Mutating a minibinder against a Streptomycetaceae DciA family protein

The target, a DciA family protein or possibly one domain of it: MSLRTPEWFAPLDRWWLPAVGQDLARNVTPLGLDGQDRLHLTCSTRVWQIQTRLLEQPLTTRVNRCTPQTVAGIVAHVAGQR

The starting minibinder, 69 residues long: MKSEEREEKIEEYKKEIKELLKEIKNIEPGSASDSLDELEELEESMDVEELKELIKILKIFKKFYKDDN

The predicted pose of the binder on its target:
């Protein structure tokens, strides 16, 4: 898969940390946007991946409050998987 | 951790997880349906530390829903 990182994406401390908080941000890291503008995330464990899927709607809402581009949704991966 | 103590913690954590999931479902009923089924399967294979982490995550999740509603 091919992910994009627009200019606003790089400073995670400006949008990601305020959107989701420090505890979640330590375990879930944004990777980029896909061709459908979904935000791809890598999660430290399978437990975090499942819960990030549960959090999709509130995560998308919170991210969209903090980003200049609207993301359409979330795709959660476990670290070490493709 | 002794076998009896471990089993007591597992049961205690599973009970707390079930209550947290009920609370989340009551706040936003349509948001967790398929993920609840996956969670129930995963929960059966989790050790004490994984269950403890799941509780922490579910509390974050509940707070997100409450803040947004």
């Amino acid at each position: 898969m091919s992910l994009r990182t627009p200019e606003w994406f790089a400073p995670l401390d400006r949008w990601w940390l305020p959107a989701v908080g420090q505890d979640l941000a330590r375990n879930v890291t944004p990777l980029g946007l896909d061709g459908q503008d979904r935000l791809h995330l890598t999660c430290s464990t399978r437990v975090w991946q499942i819960q990030t899927r549960l959090l999709e709607q509130p995560l998308t809402t919170r991210v969209n409050r903090c980003t200049p581009q609207t993301v359409a949704g979330i795709v959660a991966h476990v670290a070490g998987q493709r | 951790m002794k076998s009896e103590e471990r089993e007591e913690k597992i049961e205690e954590y599973k009970k707390e997880i079930k209550e947290l999931l009920k609370e989340i479902k009551n706040i936003e009923p349509g948001s967790a349906s398929d993920s609840l089924d996956e969670l129930e399967e995963l929960e059966e294979s989790m050790d004490v530390e994984e269950l403890k982490e799941l509780i922490k995550i579910l509390k974050i999740f509940k707070k997100f829903y409450k803040d947004d509603n």

The site on the target was mostly helical. It offered nonpolar side chains, including Val20, Val47, Trp48, Ile50, Leu54 and Leu55, alongside several arginines. The starting binder met it with helices 2 and 3. All structures and binding effects described here were predicted by computer, and none was measured in an experiment.

Each variant was made from, and compared with, the best design so far, called the reference. Residues below belong to the binder unless marked as the target's.

1. Glu28Val with Glu41Lys ranked about level with the starting design. Neither loop position 28 nor helix 2 position 41 held a steady target contact before or after, which may explain why the changes in charge mattered little. Neither mutation was kept.

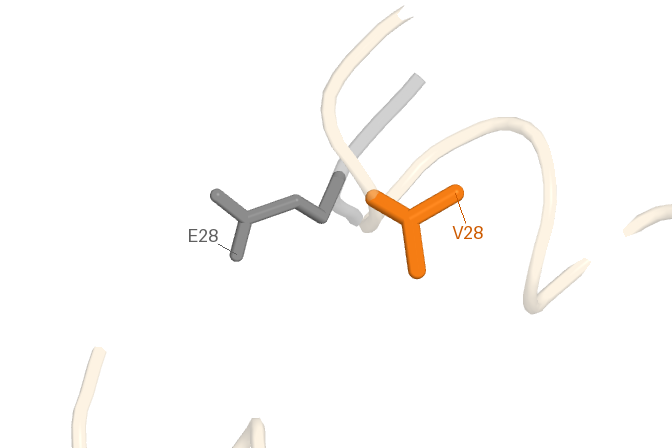
Glu28Val, with the old binder overlaid on the new pose and no target residue near enough to draw; close-ups show old side chains in gray, new ones in orange and target residues in blue. Only one of the repeated predictions is pictured each time, with dashes for its possible hydrogen bonds; the text counts only contacts that most of the models share.

2. Leu39Ser with Phe61Val ranked worse. Position 39 in helix 2 only grazed the target in either form, and Val61 in helix 3 still met target Leu55. Both mutations removed nonpolar bulk, a plausible cost that could not be assigned to either alone.

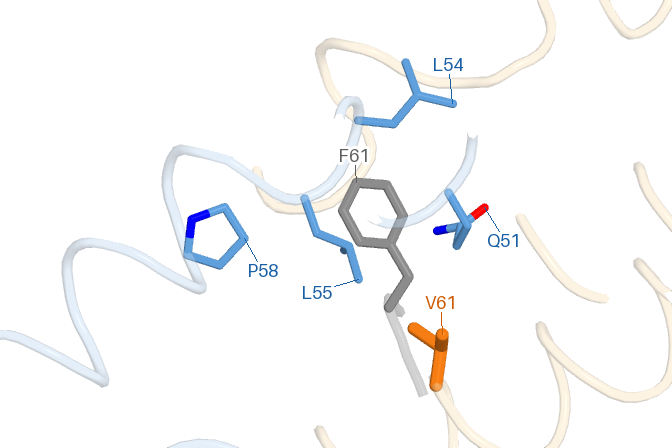
Phe61Val beside target Gln51, Leu54, Leu55 and Pro58.

3. Leu54Val was predicted to be tolerated, without gain. The shorter helix 3 side chain kept target Val47 but lost target Gln51, a contact apparently dispensable in this pose. The starting design remained the reference.

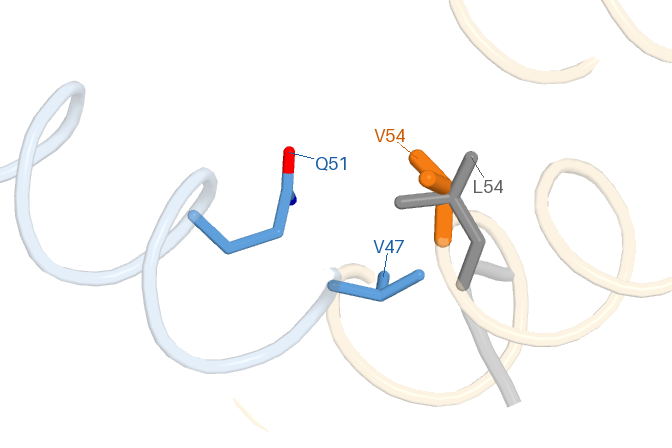
Binder Leu54Val with target Val47 and Gln51.

4. Glu28Asn, Glu53Ala, Tyr65Phe and Asp67Gly together were predicted to be damaging. Asn28 gained a hydrogen bond to the backbone of target Leu54, and Phe65 added packing against target Leu55 and Leu59. However, Gly67 gave up a salt bridge to target Arg62. That loss, and glycine's tendency to loosen helices, may have outweighed the gains.

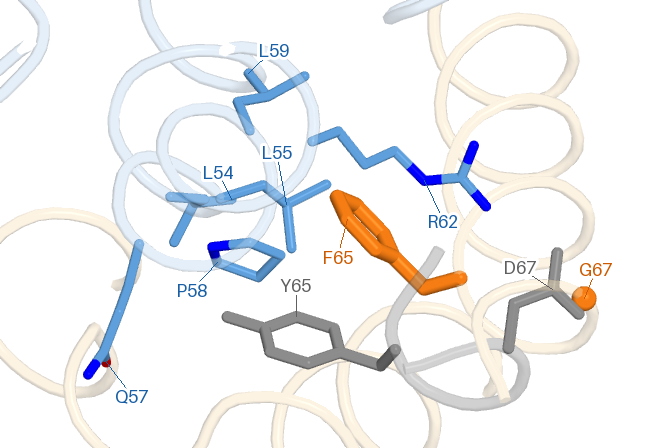
Tyr65Phe and Asp67Gly near target Leu55, Pro58, Leu59 and Arg62.

5. Leu39Phe with Lys56Leu ranked far better and became the reference. Where Leu39 had only brushed target Gln51, the larger aromatic ring rested against target Leu54. The pose shifted, bringing Ile24 and Leu58 onto target Leu55. Position 56 had no steady contact in either form, so Phe39 seemed the likelier contributor, although no variant separated the two.

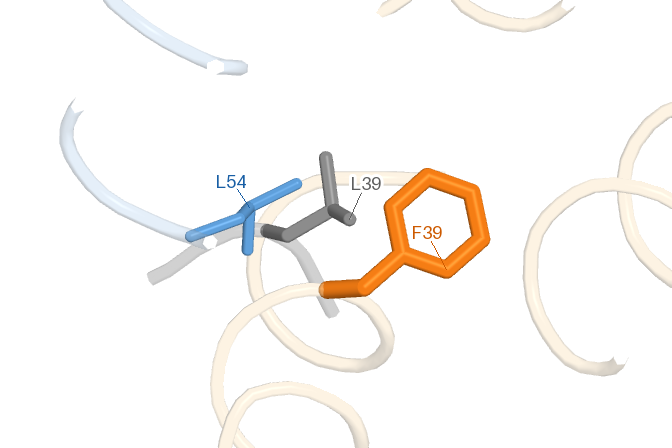
Leu39Phe and target Leu54, with the old binder overlaid on the new pose.

6. The combination of Ala32Asn, Glu50Met, Glu53Asp and Ile60Leu ranked far worse. Met50 still touched target Val47 but, being uncharged, could not keep the salt bridge to target Arg46, which also lost its hydrogen bond from Ser45. Position 53 moved from target Val47 to target Trp48, and position 60 drew back from target Asp23. Losing the polar pairings was one plausible cause.

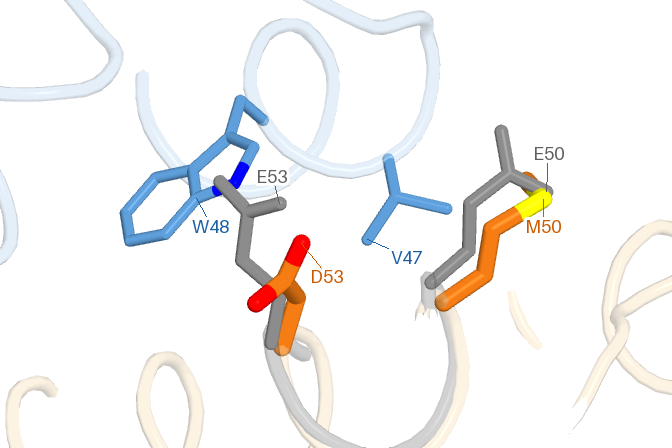
Glu50Met and Glu53Asp by target Val47 and Trp48, with the old binder overlaid on the new pose.

7. Phe61Ile was predicted to be advantageous and was carried forward. Isoleucine kept target Leu55 and traded target Leu59 and Arg62 for target Leu24. Elsewhere, Leu21 reached target Leu55 and Glu28 formed a salt bridge with target Arg62. Replacing the ring with a branched, still nonpolar side chain may have let these neighbours settle against the target.

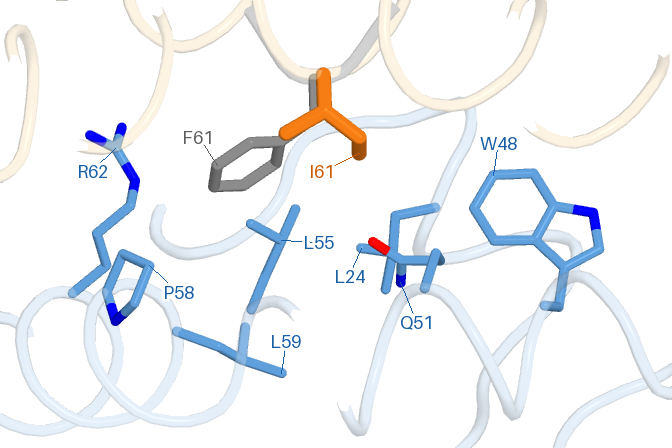
Phe61Ile among target Leu24, Trp48, Leu55, Leu59 and Arg62.

8. Tyr65Trp left the ranking about the same and was not adopted. The larger ring kept target Pro58 and Arg62 and added target Leu55 and Leu59. Meanwhile Leu21 and Phe64 lost contacts, so gains and losses may have cancelled.

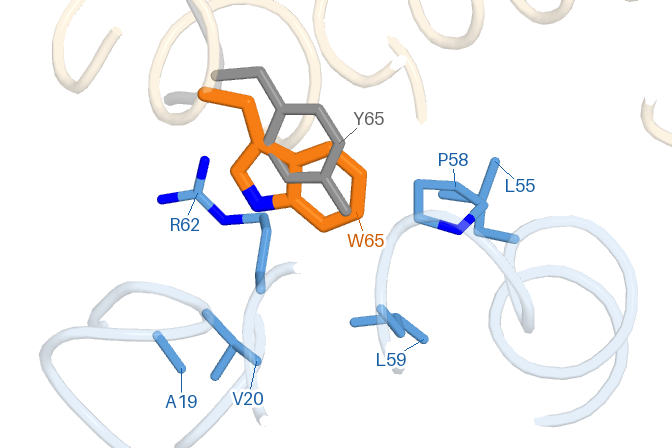
Tyr65Trp with target Ala19, Leu55, Pro58, Leu59 and Arg62.

9. Leu21Met with Tyr65Asn was predicted to be severely damaging. Met21, in helix 1, retained target Leu54 but not target Leu55. Asn65 hydrogen-bonded to target Arg62 but no longer covered target Pro58, suggesting that a small polar group was a poor substitute for a ring there.

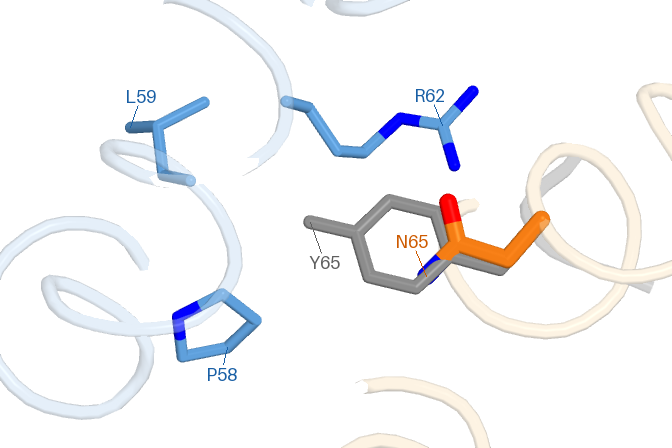
Tyr65Asn beside target Pro58, Leu59 and Arg62.

10. Glu38Gln with Leu54Val ranked far worse. Neutral Gln38 lost the salt bridge to target Arg53, Val54 scarcely reached target Val47 and Gln51, and the pose shifted. The earlier tolerance of Leu54Val cast suspicion on Glu38Gln, but the reference had since changed, and valine might have cost more here.

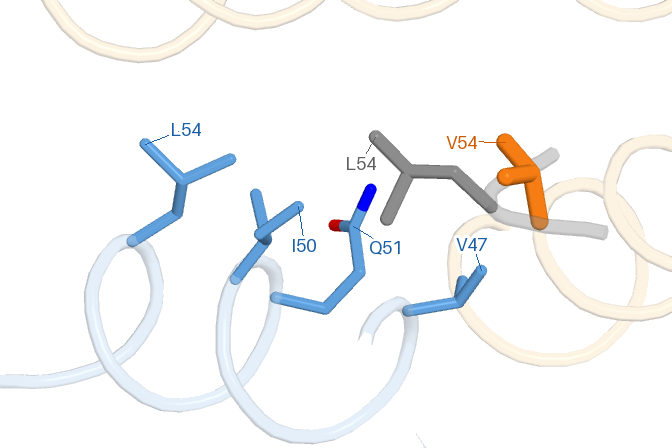
Binder Leu54Val facing target Val47, Ile50, Gln51 and Leu54.

11. A variant carrying Glu28Val, Gly30Pro, Leu42Ile and Met46Ser ranked far worse. Val28 forfeited salt bridges to target Arg62 and Arg65, and Ser46 lost the packing against target Ile50. In the altered pose, Ile42 met target Val47 and Pro30 had no steady contact. Glu28Val had been tolerated in variant 1, but the glutamate had since gained partners, probably making it harder to replace.

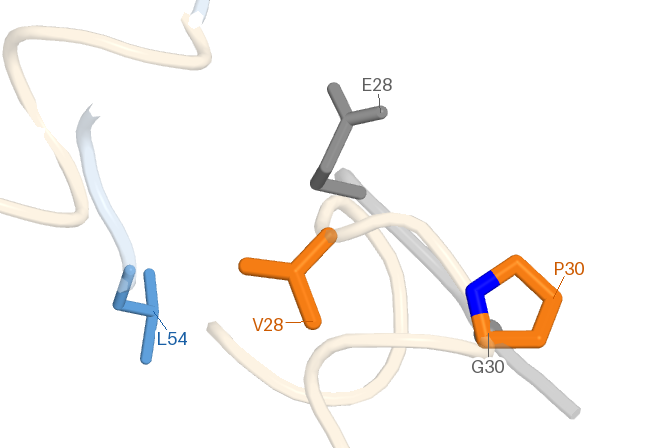
Glu28Val and Gly30Pro near target Leu54, with the old binder overlaid on the new pose.

12. Gly30Tyr, Ala32Tyr, Phe39Val and Ile57Leu were together predicted to be highly damaging. In the reference, Phe39 lay against target Leu54 and Ile57 against target Val47, Trp48 and Gln51. The variant could not be placed reliably on the target, so no new contacts were available to explain the result.

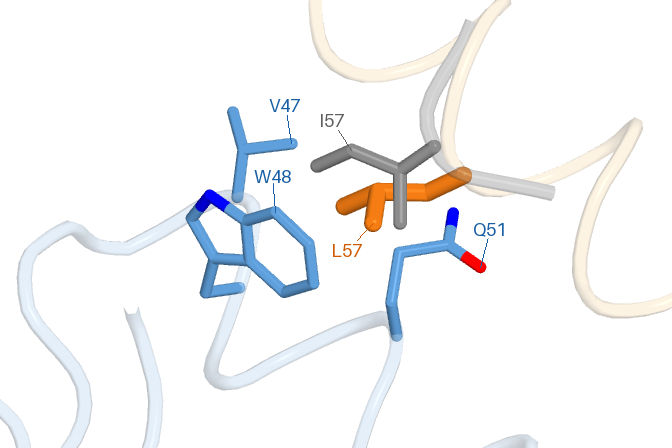
Ile57Leu with target Val47, Trp48 and Gln51.

13. Ser35Tyr alone ranked far worse. The small helix 2 serine had sat just within reach of target Leu54, and with tyrosine the binding pose became uncertain. Crowding by the bulky ring was a possible reason.

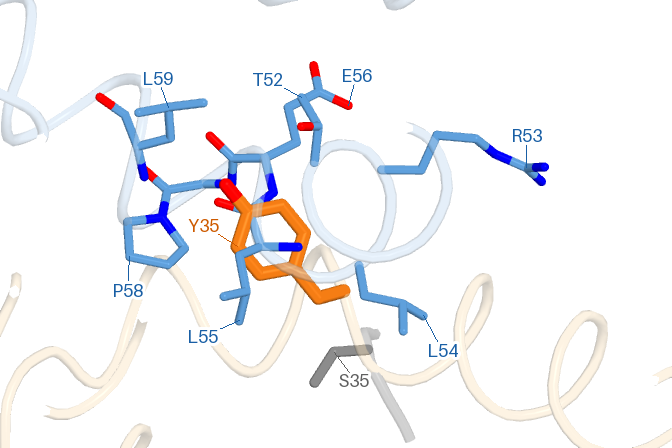
Ser35Tyr near target Arg53, Leu54, Leu55 and Pro58, with the variant overlaid on the earlier design's pose.

14. Met1Ser, Leu42Ile, Ile57Ala and Tyr65Trp together ranked better, and all four entered the reference. Ser1 had no steady contact, while position 42 moved from target Arg53 to target Ile50. Ala57 kept target Trp48 and Gln51 and made a backbone hydrogen bond to the latter. Trp65 lay against target Pro58, Leu59 and Arg62, hydrogen-bonding to the backbone of target Ala19 and, through its own backbone, to target Arg62. Since Tyr65Trp alone had been neutral, the gain seemed to need other mutations; perhaps the small alanine let helix 3 sit closer.

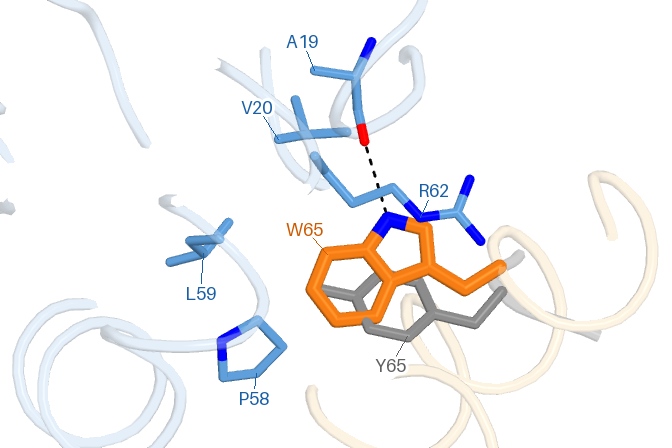
Tyr65Trp among target Ala19, Val20, Pro58, Leu59 and Arg62.

15. Ser35Tyr with Phe64Ile was predicted to be strongly damaging. Tyr35 found contacts with target Leu55 and Pro58. However, Phe64 had covered target Pro18, Val20 and Gly21, and isoleucine only skimmed the last two. Either mutation could have been responsible, as Ser35Tyr had already fared badly alone.

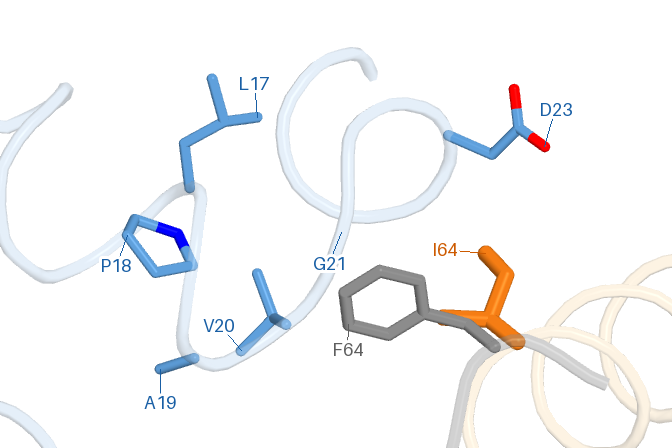
Phe64Ile beside target Pro18, Val20, Gly21 and Asp23.

16. Phe64Ile with Asp67Glu ranked far worse. Ile64 met target Gly21 and Asp23 but lost target Pro18 and Val20, and Trp65 lost its hydrogen bond to target Ala19. Position 67 had no steady contact in either form, so this result, with the previous one, suggested that the patch preferred phenylalanine's broad, flat ring.

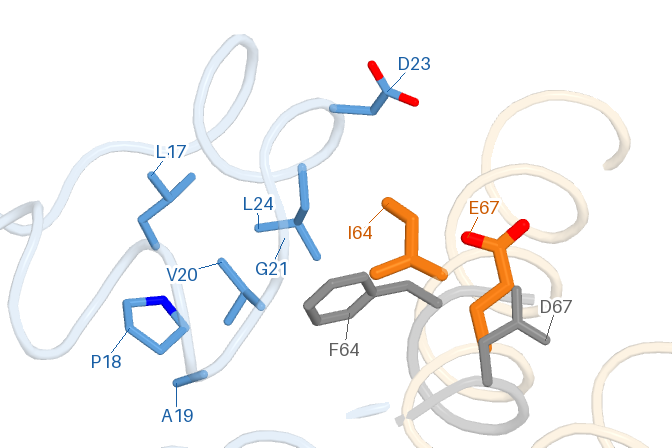
Phe64Ile and Asp67Glu near target Pro18, Ala19, Val20, Gly21 and Asp23.

17. Lys9Leu with Gly30Pro ranked worse. Position 9 had no steady target contact, and position 30 remained at the fringe, near target Gln57. The contacts did not explain the drop, though proline may have restricted the loop.

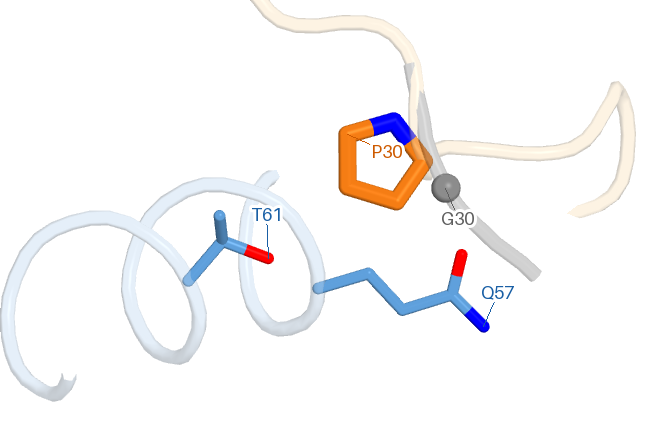
Gly30Pro with target Gln57 and Thr61.

The best design overall was variant 14, which ranked far better than the start and had a confidently predicted interface. It carried Met1Ser, Leu39Phe, Leu42Ile, Lys56Leu, Ile57Ala, Phe61Ile and Tyr65Trp.

Its sequence: SKSEEREEKIEEYKKEIKELLKEIKNIEPGSASDSLDEFEEIEESMDVEELKELILALKIIKKFWKDDN

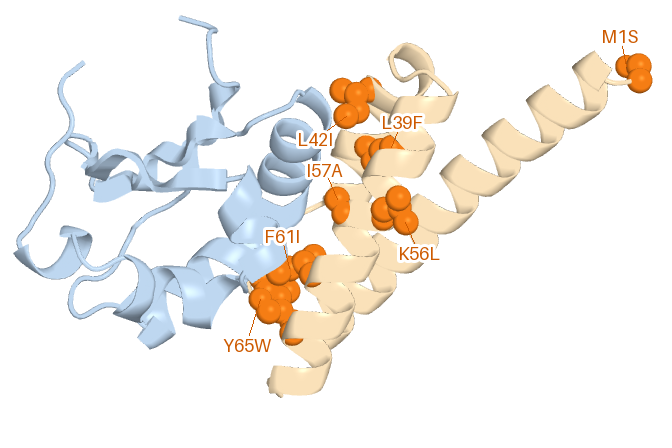
The final complex, with the target in pale blue, the binder in pale orange and side chains that differ from the start as orange spheres.

The predictions favored a nonpolar centre with side chains sized to fit. Phe39 covered target Leu54, while Ile42, Met46 and the binder's Leu54 gathered around target Ile50. Along helix 3, the best design had a small Ala57 against target Trp48 and Gln51, a branched Ile61 against target Val20 and Leu24, and aromatic rings at 64 and 65 against target Pro18 and Pro58, respectively. Around the edge, acidic residues matched the target's arginines: Glu28 with target Arg62 and Arg65, Glu50 with target Arg46, and Asp68 with target Arg62.

The predictions disfavored tyrosine at 35. They also went against variants that removed the rings at 39, 64 or 65, put proline at 30, or neutralized salt-bridged glutamates at 28, 38 or 50, though these lessons came from combined mutations and were less certain.